Designing a minibinder for the anti-sigma F factor antagonist

The target, the anti-sigma F factor antagonist from Bacillota: MEFSMDILKNYLIVKLKGELDHHTSEDVRKKIDQQYYNNNLMNIILDLRGLSFMDSSGIGLIIGRYRNCKERKGRVFIVSTNPYIDRILKMSGLLKIINIYSSIDEAIKD

The starting binder: SDEEAEEALKEFEDAADFLLDVAEKAVKEGNKKKAERILDNLLDLMDDLMEAVEEAGDDVDAPKSYRKELVKRAKKILKQ

The predicted pose of the binder on its target:
Amino acid sequence: MEFSMDILKNYLIVKLKGELDHHTSEDVRKKIDQQYYNNNLMNIILDLRGLSFMDSSGIGLIIGRYRNCKERKGRVFIVSTNPYIDRILKMSGLLKIINIYSSIDEAIKD
Amino acid sequence: SDEEAEEALKEFEDAADFLLDVAEKAVKEGNKKKAERILDNLLDLMDDLMEAVEEAGDDVDAPKSYRKELVKRAKKILKQ
């Protein structure tokens, strides 16, 4: 699992590469939260285009960040163009509460 | 509502067919471990759907029947 983070205005942009599962989710969660709160940000963009696999641990990570952002009147945005990941997101019900976009620019415009 | 649960199940079934095809391809390519991970993940997600339907007070008969079918399909895929 590799990931990188950038800050743009009040957005934390998180790009994930590899597998988001029970082995990797805790480390990713901790680093996201550290950056999000230390920089007093509002919004999170999760760029999942580099993911090859995601399980319920990854879903839980997304839900937790959704709740964190909501407490601050912020939003979570998902960027994905991967049919496999998109189906996982649909099966979890997340697309009912979080919008999905094909690019970071499209997520920011919304 | 029972209508919302039926819609959610149909959406789940549609997505599950895709994952089942990916798992079957993985077995045919000799990667049974990848197939098992996909199928285990699918069953975990199915269990999450059933919990949500039950917590909403909706009828769980159709989801339960589908879960049984899903287990049968998963076993058939892994036996190839």

Every interface here is generated by a model, and every effect on binding is predicted from those structures, not measured.

1. What happens when the binder takes E11K and L45S together? Computed binding goes down sharply, and the model cannot place the variant reliably. In the parent, E11 on the first helix forms a salt bridge with target K96 and lies against target K90, while L45 on the second helix rests on target I88 and M91. Lysine reverses a complementary charge and serine removes hydrophobic bulk, so either could be responsible.

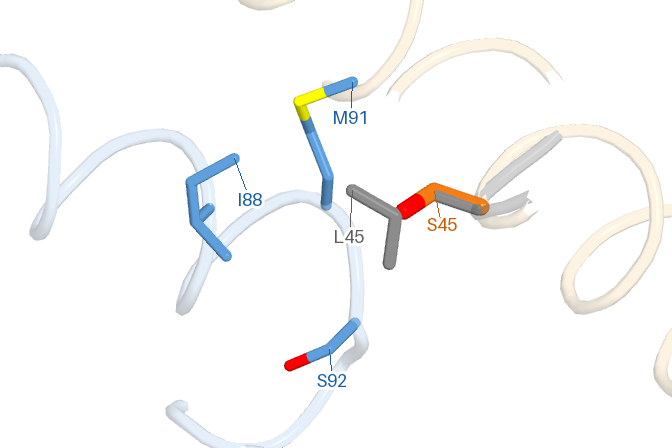
L45S laid onto the parent's pose near target I88, M91 and S92, with the old side chain gray, the new one orange and target residues blue. Each close-up shows one of several predicted models, with close polar atoms joined by dashes; the description keeps to bonds found in a majority of the models.

2. How does A15F, on the binder's first helix, fare? It is far less likely to bind, by the model. The parent's alanine sits against target R87 and M91, and with phenylalanine no dependable pose emerges. A large, rigid ring probably does not fit so close to the target's helix.

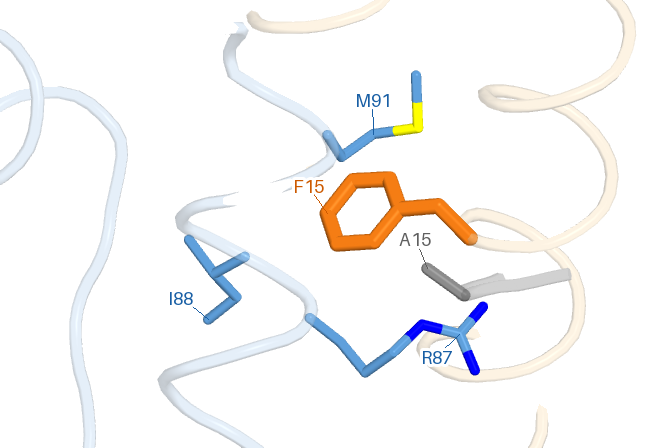
A15F with target R87, I88 and M91.

3. What about L42F, on the second helix? The result is a large predicted loss. The parent's leucine touches target M91, but the variant's placement is uncertain. Since both side chains are hydrophobic, size or shape seems the likelier problem.

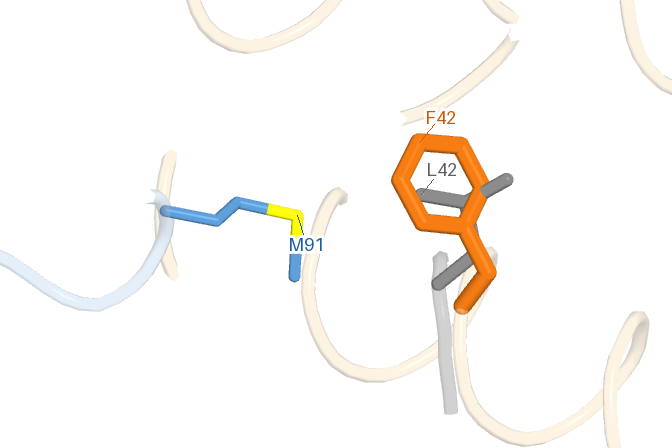
L42F beside target M91.

4. What do A16V and F18L do to the first helix's prospects? Predicted binding is greatly reduced, with no trustworthy pose. Binder A16 only grazes target M91, whereas F18 spreads across target P83, Y84 and R87. Leucine may cover that surface less well than a flat ring, though the added bulk of valine could also matter.

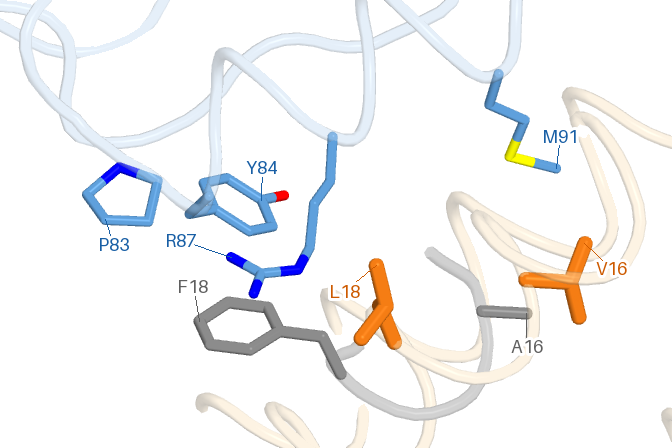
F18L and A16V with target P83, Y84, R87 and M91.

5. Suppose E11K is paired with L42Y? Computed binding falls steeply, and the model finds no convincing arrangement. The binder gives up the acid that pairs with target K96 and the leucine that meets target M91. The result is consistent with position 42 disliking aromatic rings, but the charge reversal prevents a clean reading.

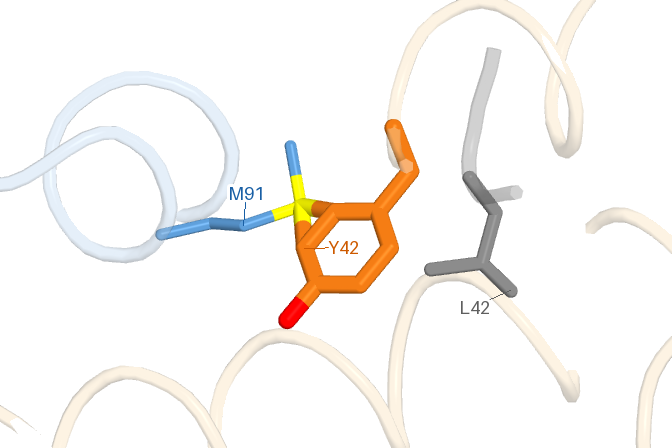
L42Y beside target M91.

6. What does A15D do? Predicted binding is improved, and this variant becomes the parent. Where alanine rested on target R87 and M91, aspartate keeps both contacts, reaches target K90, and forms salt bridges with R87 and K90. A short acid between two positive side chains plausibly explains the gain. The rest of the interface shifts too: binder I38 meets target Y84 and binder L45 meets target S92, while binder E11 loses its bridge to K96, N41 leaves F53, and L42 draws back from M91.

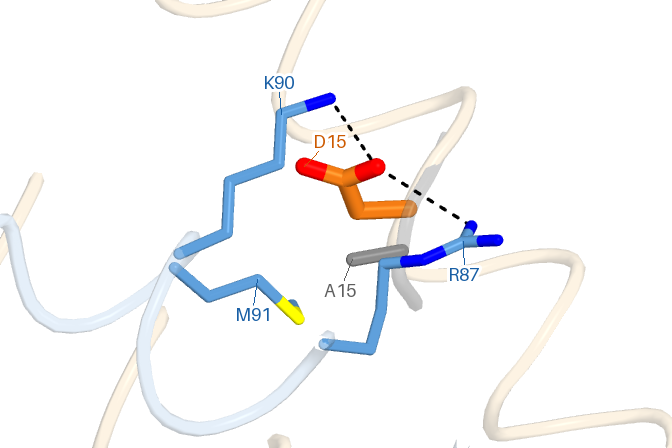
A15D with target R87, K90 and M91.

7. How does the new parent respond to D15Q with R37K? It becomes much less likely to bind, by the model. Binder Q15 still touches target K90 and M91, but offers R87 a hydrogen bond in place of aspartate's salt bridges. On the second helix, R37 bridges the target's loop residues E19 and D21; lysine stays against target F53 but bridges only E19. Charge pairing weakens at both sites, and either may contribute.

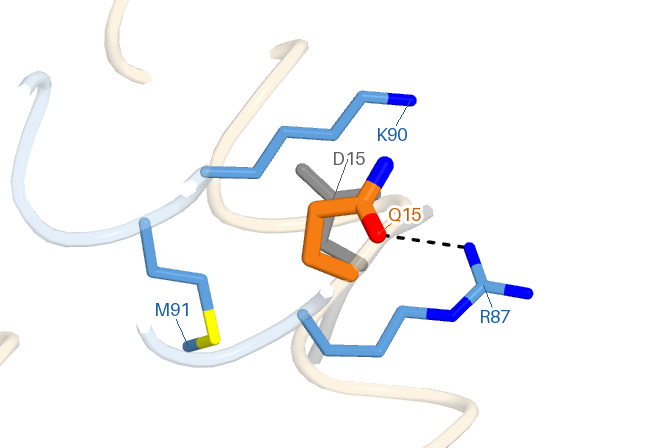
D15Q with target R87, K90 and M91.

8. And D15E together with L45H? This brings a heavy predicted loss and leaves the pose unresolved. Glutamate keeps the charge that faces target R87 and K90 but extends it by a carbon. Histidine puts a polar ring where binder L45 lies on target M91 and S92. Either could spoil the fit.

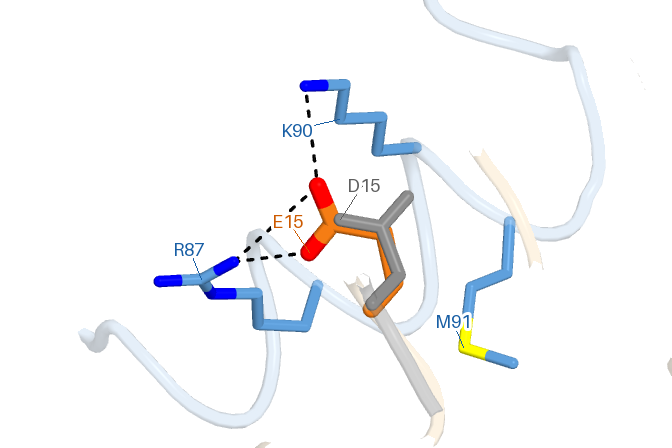
D15E with target R87, K90 and M91.

9. What follows from R37K with L45N? Computed binding drops a long way. This time binder K37 keeps the bridges to target E19 and D21 and the contact with F53, which binder I38 now also touches. Binder N45, however, only brushes target M91, where leucine lay against both M91 and S92. Lost hydrophobic packing is the more visible suspect, although lysine is not cleared.

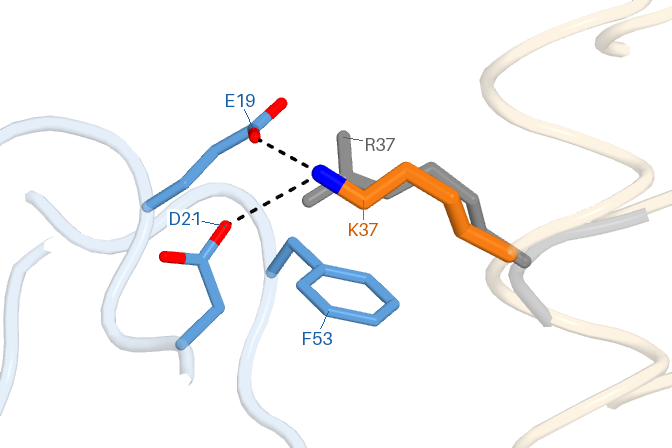
R37K with target E19, D21 and F53.

10. Now what of E11L with D15E? Predicted binding is strongly reduced. Binder E11 has no lasting contact in this parent, and leucine merely skims target K90. Binder E15 holds on to target R87 and M91 but loses K90. Meanwhile binder F18 leaves target Y84, and binder L45 trades target S92 for I88. The longer acid may sit less well, though its effect cannot be separated from the leucine's.

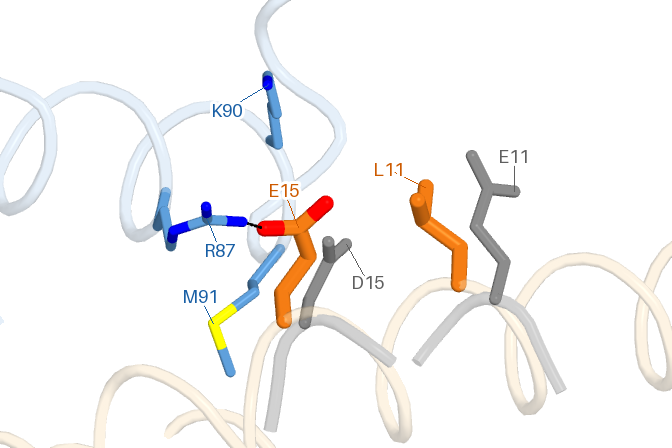
D15E and E11L with target R87, K90 and M91.

11. Does K76A, on the binder's third helix, make a difference? Predicted binding is essentially unchanged, and the parent stays. Neither lysine nor alanine keeps up any contact with the target, which probably explains the indifference.

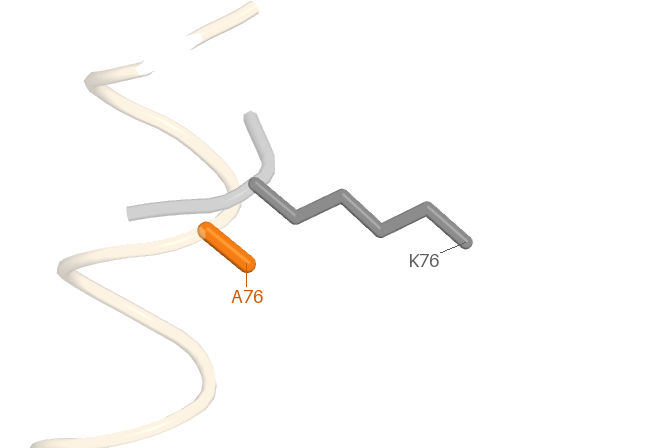
K76A, with no target residue close enough to draw.

12. What comes of D14N and L19E, both on the first helix? The binder is far less likely to bind, by the model, and has no reliable pose. Its D14 only brushes target R87, but its L19 nestles against target Y84, I88 and M91. Placing a charge on that hydrophobic patch is the likelier cause, because a carboxylate is costly to take out of water without a partner.

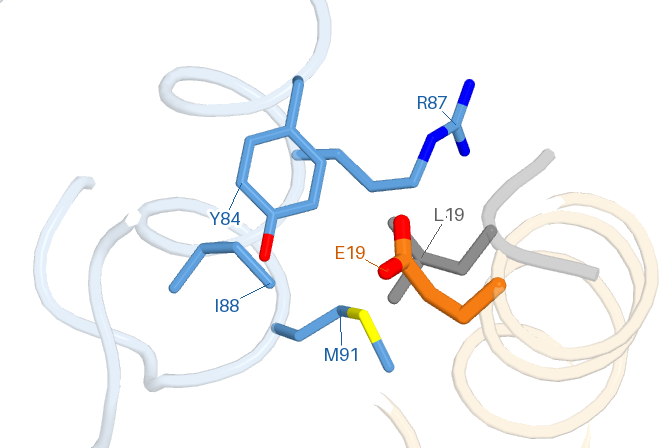
Binder L19E with target Y84, R87, I88 and M91.

13. How do L42R and L45I fare on the second helix? They give a large predicted loss, and the model cannot settle the complex. Arginine brings a long, charged side chain to a position at the fringe of target M91. Isoleucine keeps position 45 hydrophobic, but branches closer to the backbone and may not match leucine's fit on target M91 and S92. The blame cannot be divided.

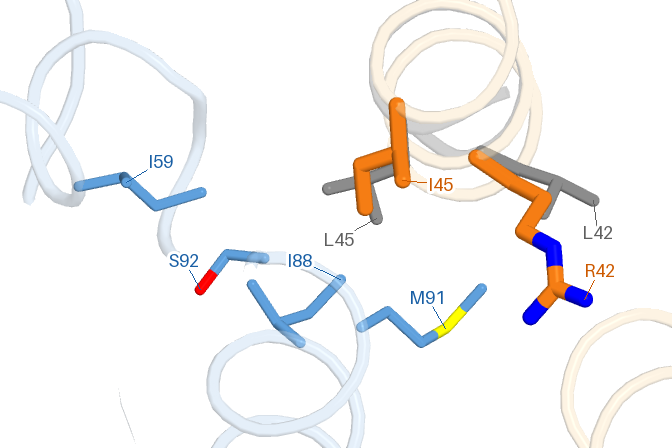
L45I and L42R laid onto the parent's pose, with target I59, I88, M91 and S92.

14. What happens with N41I and D44F, on that same helix? Computed binding goes up, and both edits are carried forward. Binder N41 lay against target D55 and made hydrogen bonds to target Y84 and the backbone of M54. Isoleucine gives up those bonds and fits against D55, S56 and I88. Binder F44 rests on target S56, which aspartate hardly reached. Broader nonpolar packing appears to outweigh the lost hydrogen bonds, though the credit belongs to the pair.

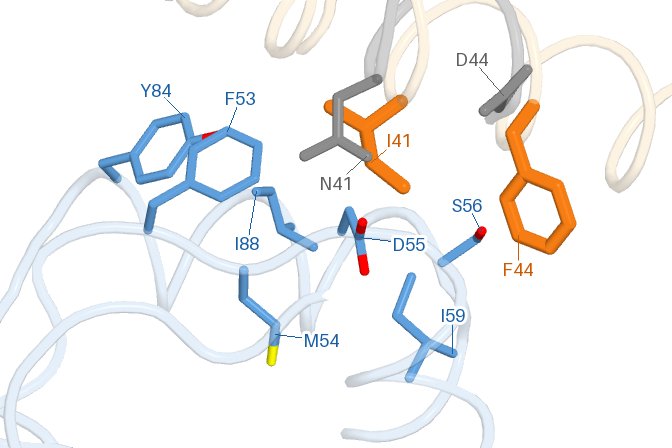
N41I and D44F with target F53, M54, D55, S56, I59, Y84 and I88.

15. On this parent, what do D15E and A16S do? Predicted binding is reduced, plainly but not drastically. Binder E15 keeps aspartate's contacts with target R87, K90 and M91, salt bridges included, and S16 grazes M91 just as alanine did. The contacts do not explain the loss. Glutamate's extra flexibility or serine's weaker tendency to form a helix might.

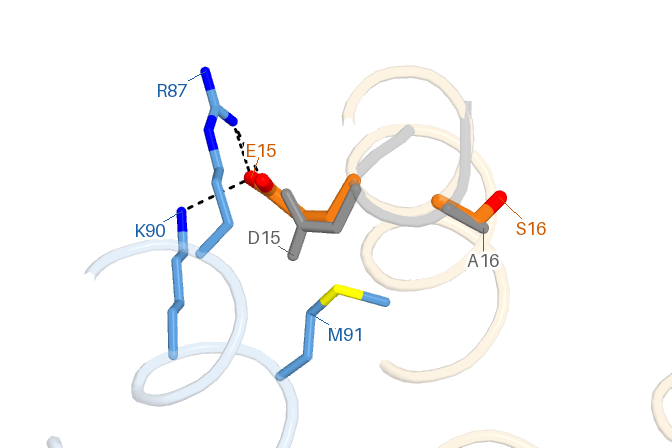
D15E and A16S with target R87, K90 and M91.

16. What about S65A, on the third helix? Computed binding stays about level, and the edit is not kept. Alanine generally suits a helix, but neither it nor serine engages the target from this position.

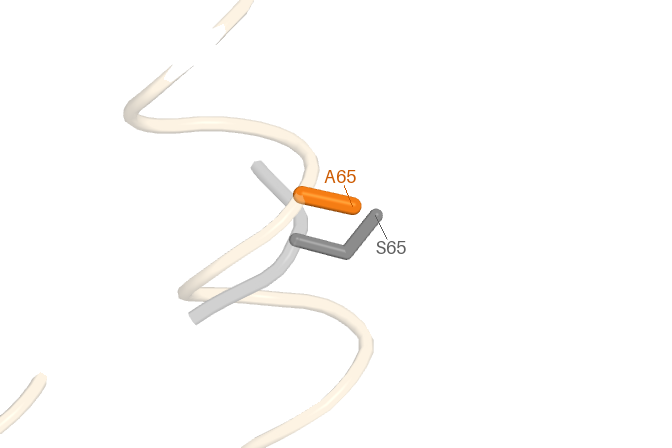
S65A, with no target residue near enough to show.

17. What does the binder make of D15T? It is much less likely to bind, by the model, which yields no dependable pose. Threonine cannot form aspartate's salt bridges with target R87 and K90. Uncharged alanine did allow a pose in the starting binder, so threonine's branched shape may add to the cost of losing the charge.

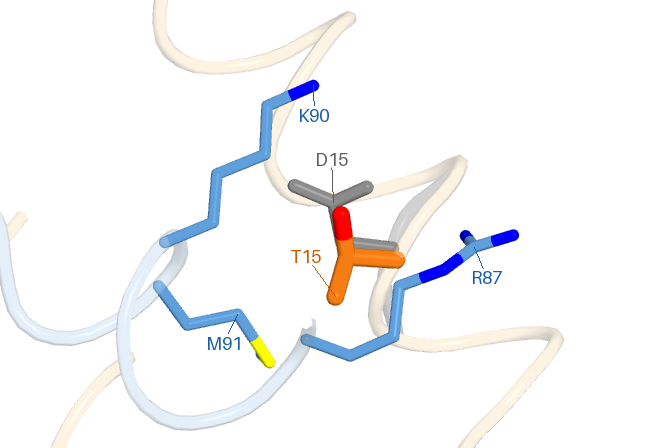
D15T with target R87, K90 and M91.

18. How do A16F and I38D play out? Computed binding goes down by a wide margin. Binder F16 makes fuller contact with target M91 than alanine did, while D38 replaces isoleucine's packing on target Y84 with a hydrogen bond. Binder F12, V22 and L45 gain contact with target K90, Y84 and I88 respectively, but binder I41 leaves S56, and binder E11 loses the salt bridge it makes with K90 in this parent. An acid may be poor cover for the tyrosine ring, or the phenylalanine may push the interface out of line.

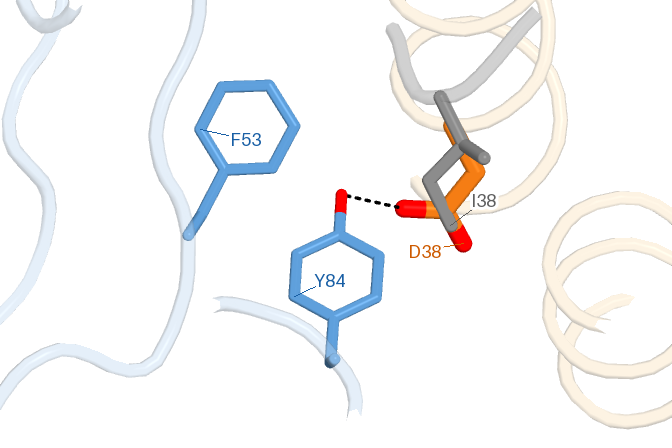
I38D with target F53 and Y84.

19. What is the effect of D14N with D48G? The pair gives a predicted gain and is kept. Binder N14 only skims target R87, as aspartate did, and on the second helix glycine gives up D48's faint contact with target S92. The contacts offer no explanation. Removing two negative charges might help, but neither edit is tested alone.

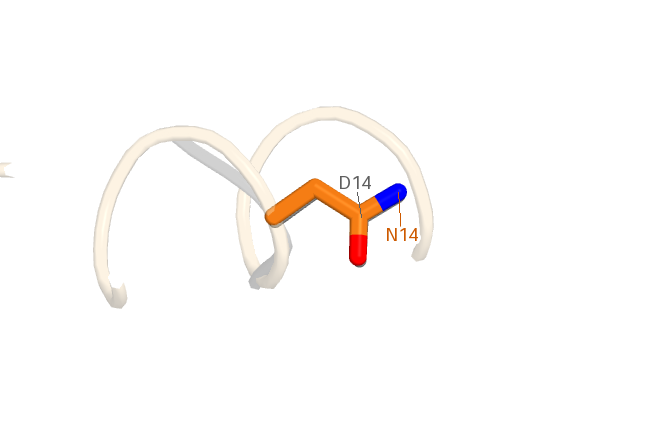
D14N, with no target residue close enough to draw.

That variant is the best overall. It carries D14N, A15D, N41I, D44F and D48G, has a confidently modelled interface, and is far more likely to bind than the starting binder, by the model.

Its sequence: SDEEAEEALKEFENDADFLLDVAEKAVKEGNKKKAERILDILLFLMDGLMEAVEEAGDDVDAPKSYRKELVKRAKKILKQ

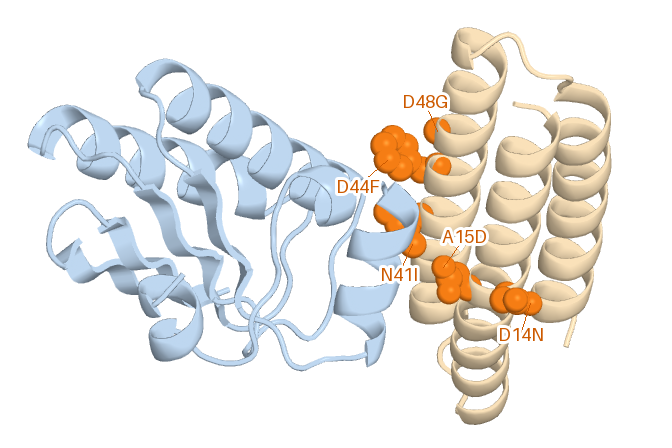
The whole final complex, with the target pale blue, the binder pale orange and the side chains that differ from the start as orange spheres.

So what does this target want? The predictions favor a hydrophobic face, built from the binder's first two helices, with matching charges beside it. In the final model, binder F12, L19 and L45 gather around target M91, with L45 also reaching S92. Binder F18, L19 and I38 cover target Y84, and F18 extends over P83 and R87. Binder I41 meets target D55, S56 and I88, and binder F44 meets S56 and I59; these two nonpolar residues are favored as a pair over the original polar ones.

For the charges, the clearest evidence is for aspartate at binder position 15, bridging target R87 and K90. Phenylalanine and threonine there are strongly disfavored, and every variant with glutamate or glutamine scores a predicted loss, though always alongside another edit. At binder position 37, the predictions favor keeping the arginine that pairs with target E19 and D21.

They argue against phenylalanine at binder position 42 and, less directly because the edits come in pairs, against tyrosine or arginine there, acids at 19 or 38, a smaller side chain at 18, and replacing the leucine at 45. The two edits on the third helix, away from the target, leave predicted binding about where it was.